Side-chain swaps in a nanobody against a Zf-HC2 domain-containing protein

The target, a Zf-HC2 domain-containing protein from Saccharopolyspora: MYPFHWVPANGRRHASLDKRPWGNAYPSGMVVNTLCSQEVVADATREAWLWTTCDDCNAEARRVAEAVQGAPRLSV

The starting nanobody: DVQLVESGGGLVQPGGSLRLSCAASDFTFSIYLMGWFRQAPGKEREFIGAISSSGSSTFYAVSEKGRFTISRDNSKNTLYLQMNSLRPEDTAVYYCAALVRDRGGGRYFYLLYWGQGTLVTVSS

Predicted complex (target, then binder):
């Protein structure tokens, strides 16, 4: 399970490290910070999930996924 | 390649203050939770504290008791550690790190990236 979640917003599917409050999606209207360094408003409609993937978010998501594979896990 | 470069370390007298900086490059600094760690000779790495991606929330290890303050400037891709009332026990190499939450546990983080550290020596 990767530390990021996908979020549709502004005509693209973005990714975020922000904690989801519950469930399978950021609720519509929630402000979410994306891996491409944008602040966006989530759009959880079925239509928004059909948007194309943000290339910059996808690239950073792959980097995070790879880095987690070898990363120490810490308790604080 | 991700780079985190700590600076500002040096020799300081007990009771003194020191401000450490951490310059980030080759990744999107503003999206990561960032933290400070230190490691004294012969000891395990110790967590000092962390700051949220926006800078709006900080949390510190219980042992720090308000002497250290973490801040960040996302426009400069820089993380800071202000250390006050320094003691000889604070002598260590100080590291900054990028952290991500472990989705399986609220108190667990992955230490994704970290720098080479900056040496702080507190001695009279």

The site combined a target helix bearing E60, R63, V64, A67 and V68, an extended tail from P72 to V76, and a patch including P3, L17, L35 and S37. The binder's CDR1 loop met the helix and the patch. Its CDR3 loop reached all three regions and paired with the tail through backbone hydrogen bonds. Residues are numbered sequentially along each chain, without an antibody scheme. All structures and effects on binding were computed, and none was tested by experiment.

The first mutant, S30R, left predicted affinity about where it started. In CDR1, serine had only grazed target S37, whereas arginine formed hydrogen bonds to both its side chain and its backbone. The cost of ordering a long, flexible side chain may have offset those bonds, and the swap was not kept.

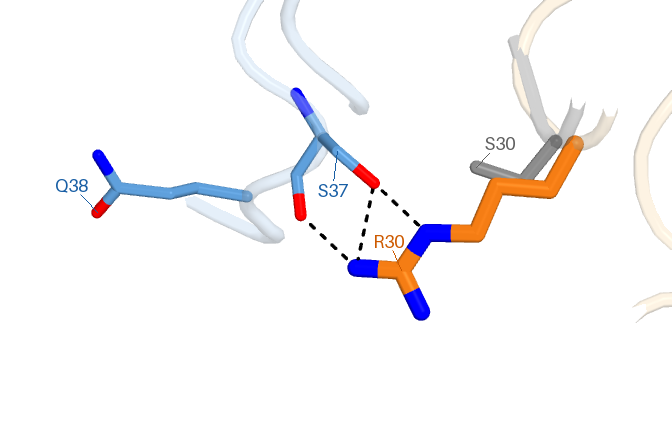
The S30R swap beside target S37 and Q38, with the old side chain gray, the new one orange and target residues blue. Throughout, dashed lines are the polar contacts of just the one model drawn; the text goes by what most predictions agree on, which may be fewer bonds.

R103Y, in CDR3, also made little difference to predicted affinity. Arginine had lain against the target's N-terminal residues, with hydrogen bonds to Y2 and H5, but close to the like charge of target R20. Tyrosine rested on target P3, H5 and K19 and bonded to the backbone of L17 and K19. The exchange appeared roughly even, and arginine stayed.

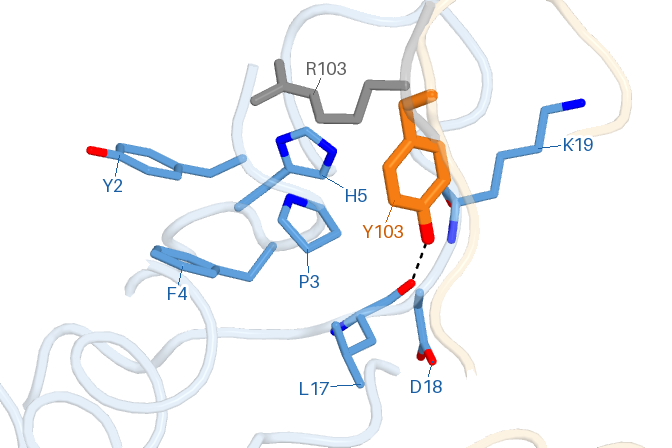
R103Y among target Y2, P3, H5, L17 and K19.

With L112I, predicted affinity fell sharply. This CDR3 leucine had sat against A67 and V68 on the target helix, and the mutant could not be placed reliably on the target. Isoleucine is just as large but branches closer to the backbone, so the loss suggested that this surface selected for shape as well as hydrophobicity.

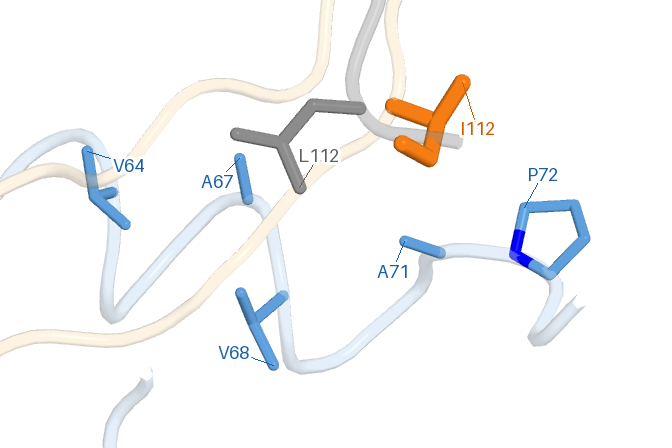
L112I laid onto the earlier design's pose, near target V64, A67 and V68.

S30A+Y113R lowered predicted affinity. Binder S30 had made little contact, while Y113 in CDR3 had covered target A67. The mutant gave no dependable model of the complex. An arginine near target R63 might have been repelled, but neither swap was tested alone.

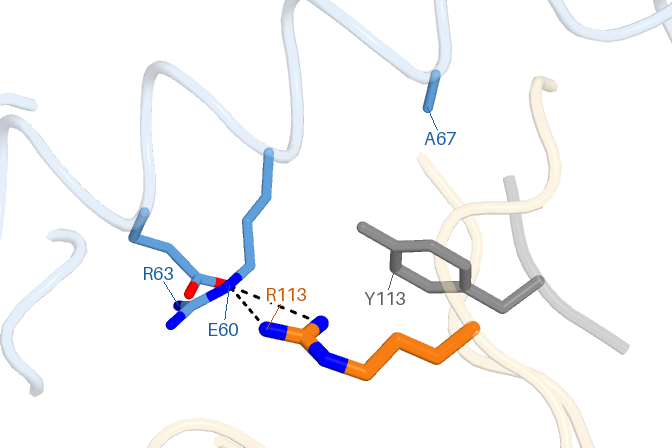
Y113R with target E60, R63 and A67.

Predicted affinity held steady with Y108F. Both rings lay against R73 and S75 in the target's tail, implying that the tyrosine hydroxyl added little at this CDR3 position. The starting nanobody remained the best design so far.

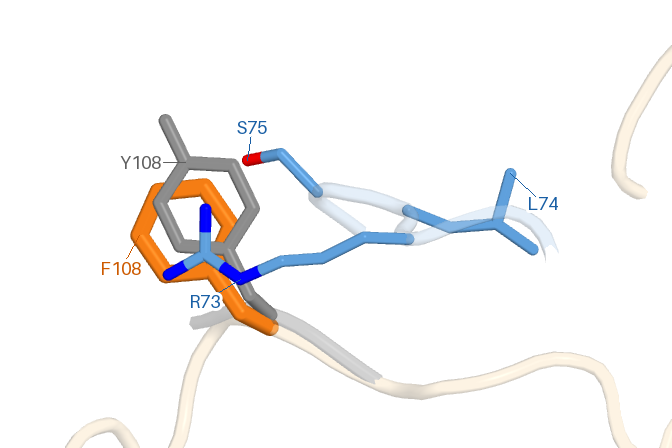
Y108F alongside target R73, L74 and S75.

The double swap Y110T+L111Y brought a large fall in predicted affinity. In CDR3, Y110 had spanned target V68, A71 and R73, where the helix gave way to the tail, and L111 had rested on target P72 and L74. No trustworthy binding arrangement emerged for the mutant. Shrinking the first side chain, enlarging the second, or both could have spoiled the fit.

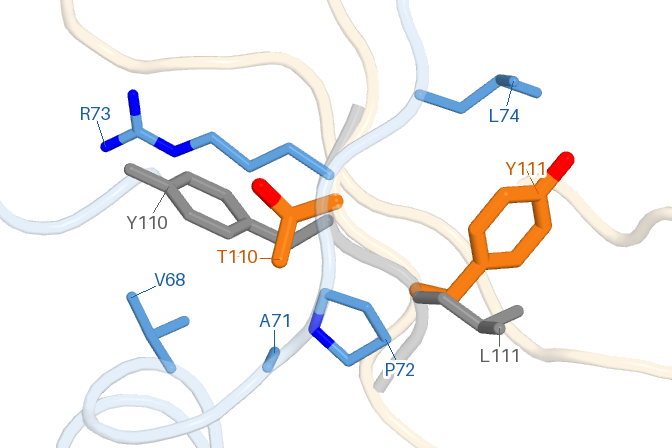
Y110T+L111Y near target V68, A71, P72, R73 and L74.

L111I raised predicted affinity and became the best design so far. Isoleucine kept the backbone hydrogen bond to target P72 and the packing against target P72 and L74. Around it, binder F47 moved from target V76 to L74 and binder Y113 reached target R63, while binder Y32 and F37 lost some packing. Beta-branched residues favor an extended backbone, which may have suited pairing with the tail, although the contacts alone did not explain the gain.

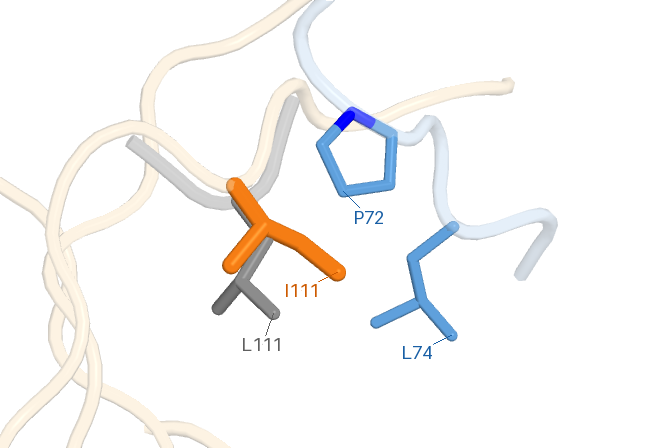
L111I beside target P72 and L74.

On that background, L112D caused predicted affinity to fall steeply. Leucine had now been touching target V64, A67 and V68, and with aspartate the binder's position became uncertain. Burying a carboxylate on this nonpolar face would probably strip away its water without supplying a partner for the charge.

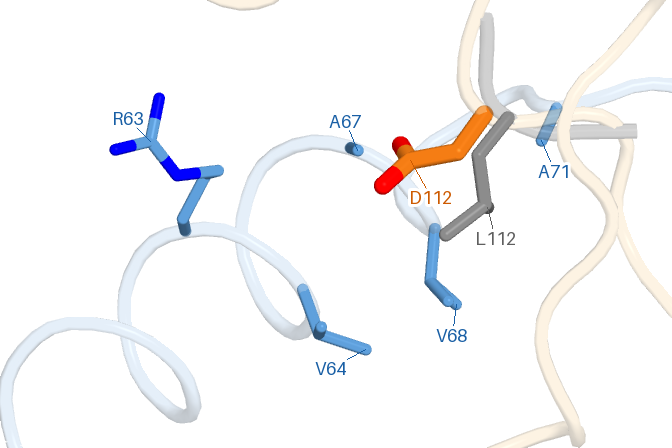
L112D superimposed on the earlier design's pose, with target V64, A67 and V68.

R107M produced no appreciable change in predicted affinity and was set aside. This CDR3 residue held target V76 through a hydrogen bond between backbones, which methionine preserved while adding some packing on the same valine. The main chain seemed to matter more here than the charge.

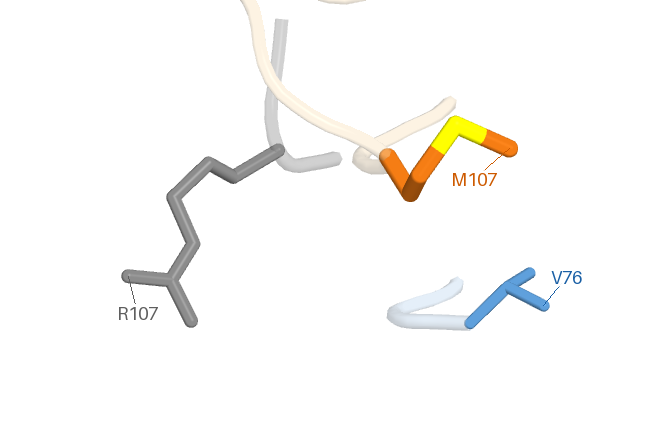
R107M next to target V76.

For Y32W+Y110W, predicted affinity fell. At binder position 110, tryptophan covered target V68, A71 and R73 as tyrosine had. At position 32 in CDR1, it touched target L17 and V64 but lacked tyrosine's hydrogen bond to target E60. That missing bond was a plausible cause, though the effects of the two swaps could not be separated.

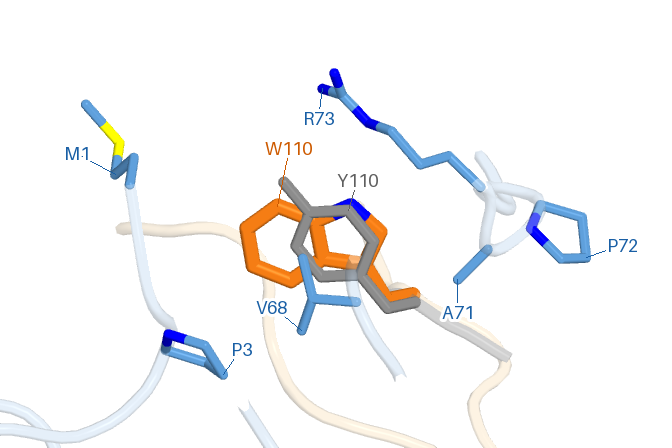
Y110W amid target V68, A71, P72 and R73.

Y113F gave a large rise in predicted affinity and joined L111I in the best design so far. The ring still lay on target R63 and A67. Elsewhere, binder T28 gained hydrogen bonds and packing with target E60, and binder R103 lost its bond to the backbone of target Y2. Removing a hydroxyl that had no target partner may have eased burial of the ring and let CDR1 settle against the helix.

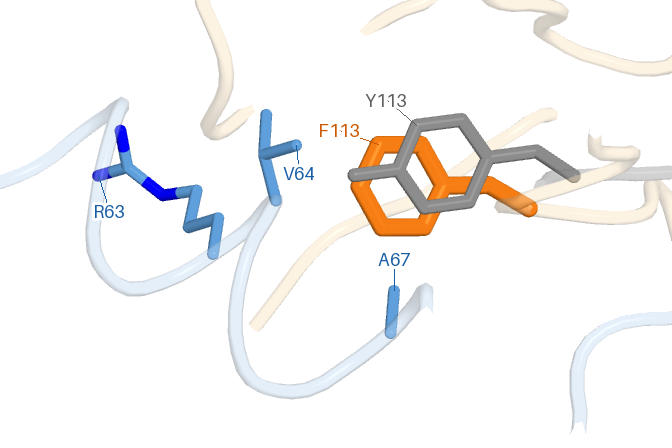
Y113F against target R63, V64 and A67.

In CDR2, F59Y left predicted affinity essentially unchanged. Either ring contacted target V76, and the added hydroxyl found no hydrogen bond to the target. The position apparently tolerated the polar group without using it, and phenylalanine was retained.

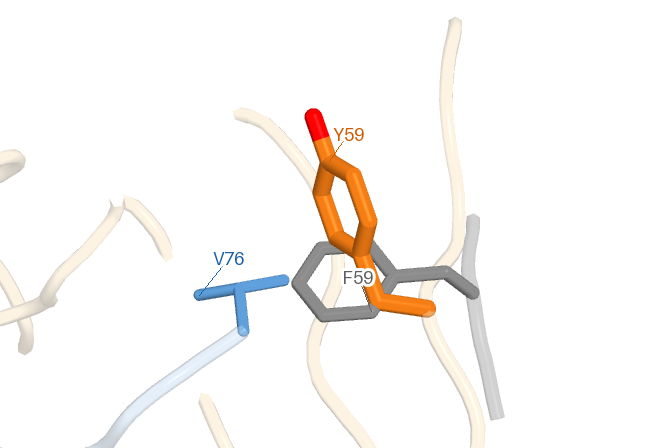
F59Y beside target V76.

The R101W mutant showed a fall in predicted affinity. This CDR3 arginine had scarcely reached target P3, whereas tryptophan leaned on target V76. Meanwhile binder R103 lost contact with target P3, and binder I111 with target L74. The bulky ring may have won its new contact by disturbing the rest of the loop.

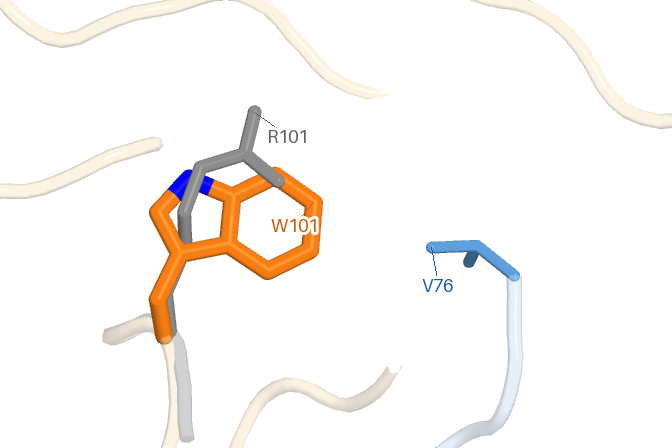
R101W with target V76.

I31T also reduced predicted affinity. From CDR1, isoleucine had nestled among target L17, L35, S37 and E60, but threonine only brushed target L17, T34 and L35. Binder T28 and S30 lost hydrogen bonds as well. The smaller, more polar side chain probably left this partly hydrophobic space underfilled.

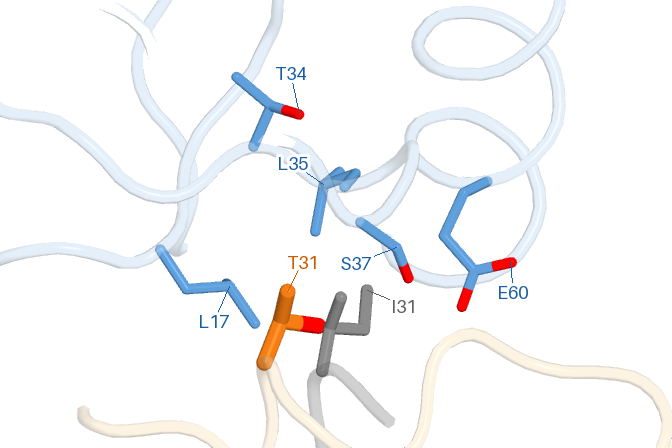
I31T among target L17, T34, L35, S37 and E60.

L112Q sent predicted affinity far below that of the best design so far. Leucine had fitted against target V64, A67 and V68, but the model could not settle on a position for the glutamine mutant. Even an uncharged amide seemed poorly suited to this nonpolar face. Taken with the isoleucine and aspartate results, the fall suggested that both the shape and the hydrophobicity of leucine mattered.

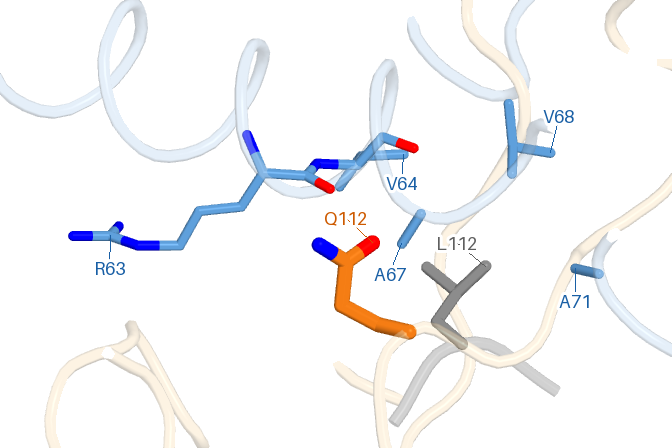
L112Q overlaid on the earlier design's pose, near target V64, A67 and V68.

In CDR1, I31F lowered predicted affinity greatly. The mutant had no well-defined placement, so its contacts could not be read. A rigid aromatic ring was presumably too bulky for the space isoleucine had occupied among target L17, L35, S37 and E60. Together with the threonine result, this pointed to a narrow preference for a medium-sized aliphatic group.

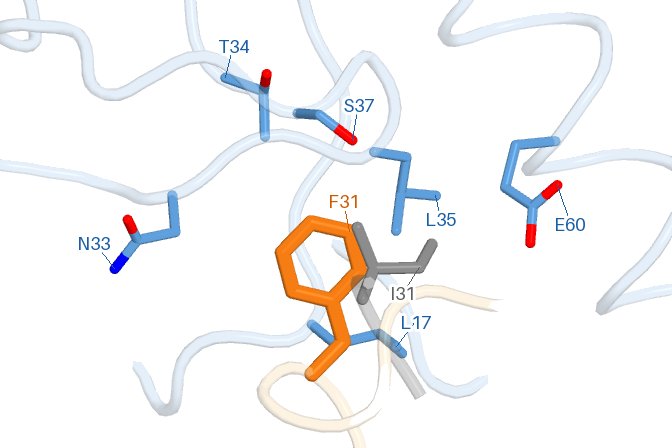
I31F near target L17, L35, S37 and E60.

With R103Y+Y108H, predicted affinity rose, and both swaps were carried into the best design so far. Binder Y103 kept arginine's contact with target K19 but gave up those with target P3 and L17. Binder H108 packed against target S75 and formed a hydrogen bond to it, where tyrosine had leaned on target R73. Binder Y110 also gained a hydrogen bond to target R73. R103Y alone had been neutral, which hinted at a role for histidine, but that comparison used an earlier background, so the gain could be assigned only to the pair.

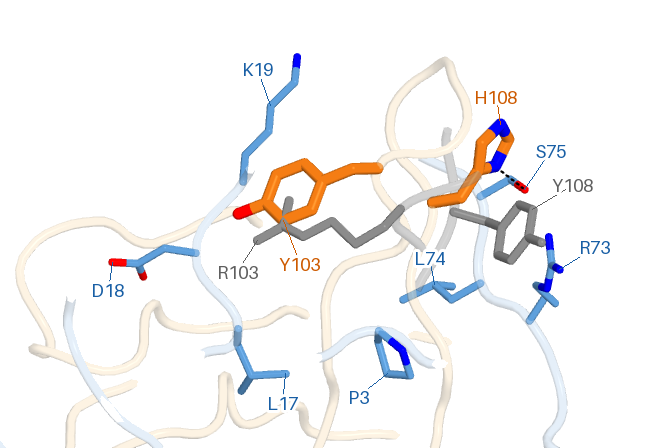
R103Y+Y108H with target P3, L17, K19, R73 and S75.

The Y32F swap led to a steep fall in predicted affinity. Phenylalanine stayed on target V64 but lost both the hydrogen bond and the packing with target E60. Because only a hydroxyl had been removed, the result argued that its bond to the glutamate was a major anchor. The earlier mutant containing Y32W had lacked the same bond.

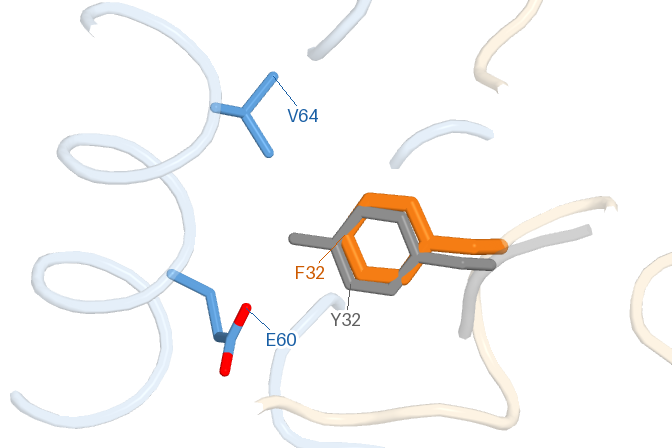
Y32F beside target E60 and V64.

With F113D, predicted affinity dropped heavily. Phenylalanine had covered target R63 and A67, whereas aspartate made no lasting contact, even with the oppositely charged arginine. Binder T28, S30 and Y32 lost interactions too. As with Y113F, the ring's seat on the helix appeared to be coupled to the hold of CDR1.

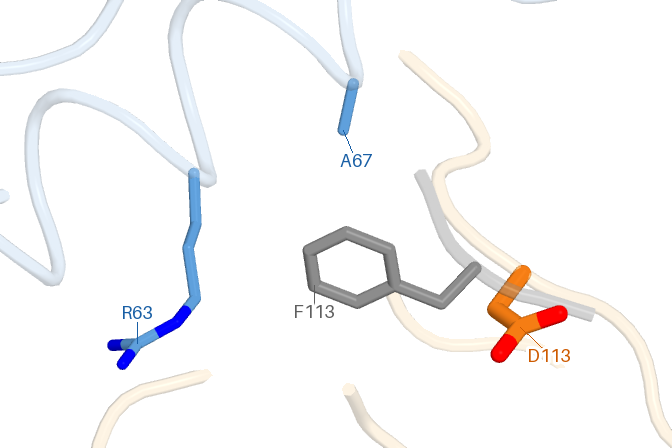
F113D near target R63 and A67.

The best design overall carried R103Y+Y108H+L111I+Y113F, and its predicted affinity stood far above that of the start, with a confidently modeled interface. Its sequence was: DVQLVESGGGLVQPGGSLRLSCAASDFTFSIYLMGWFRQAPGKEREFIGAISSSGSSTFYAVSEKGRFTISRDNSKNTLYLQMNSLRPEDTAVYYCAALVRDYGGGRHFYILFWGQGTLVTVSS

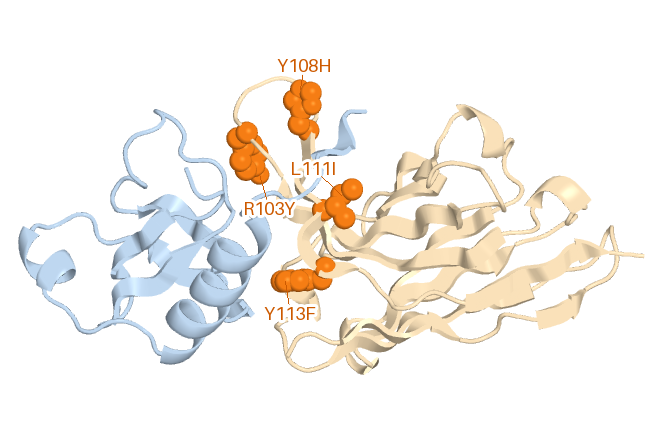
The whole final complex, with the target pale blue, the binder pale orange and side chains that differ from the start as orange spheres.

Against the target helix, the predictions favored leucine at binder position 112, on target V64, A67 and V68, and phenylalanine at 113, on target R63 and A67. In CDR1 they favored isoleucine at 31, beside target L17 and L35, and tyrosine at 32, whose hydroxyl joined binder T28 in bonding to target E60. Along the target's tail, they favored backbone pairing through binder positions 107, 109 and 111, with isoleucine at 111, tyrosine retained at 110, and H108 together with Y103.

Binder positions 30, 59 and 107 accepted the single swaps tried without predicted benefit. The changes the predictions disfavored were charge, polarity or beta-branching at 112, a charged residue at 113, a smaller polar or larger aromatic group at 31, tryptophan at 101, and loss of the hydroxyl at 32.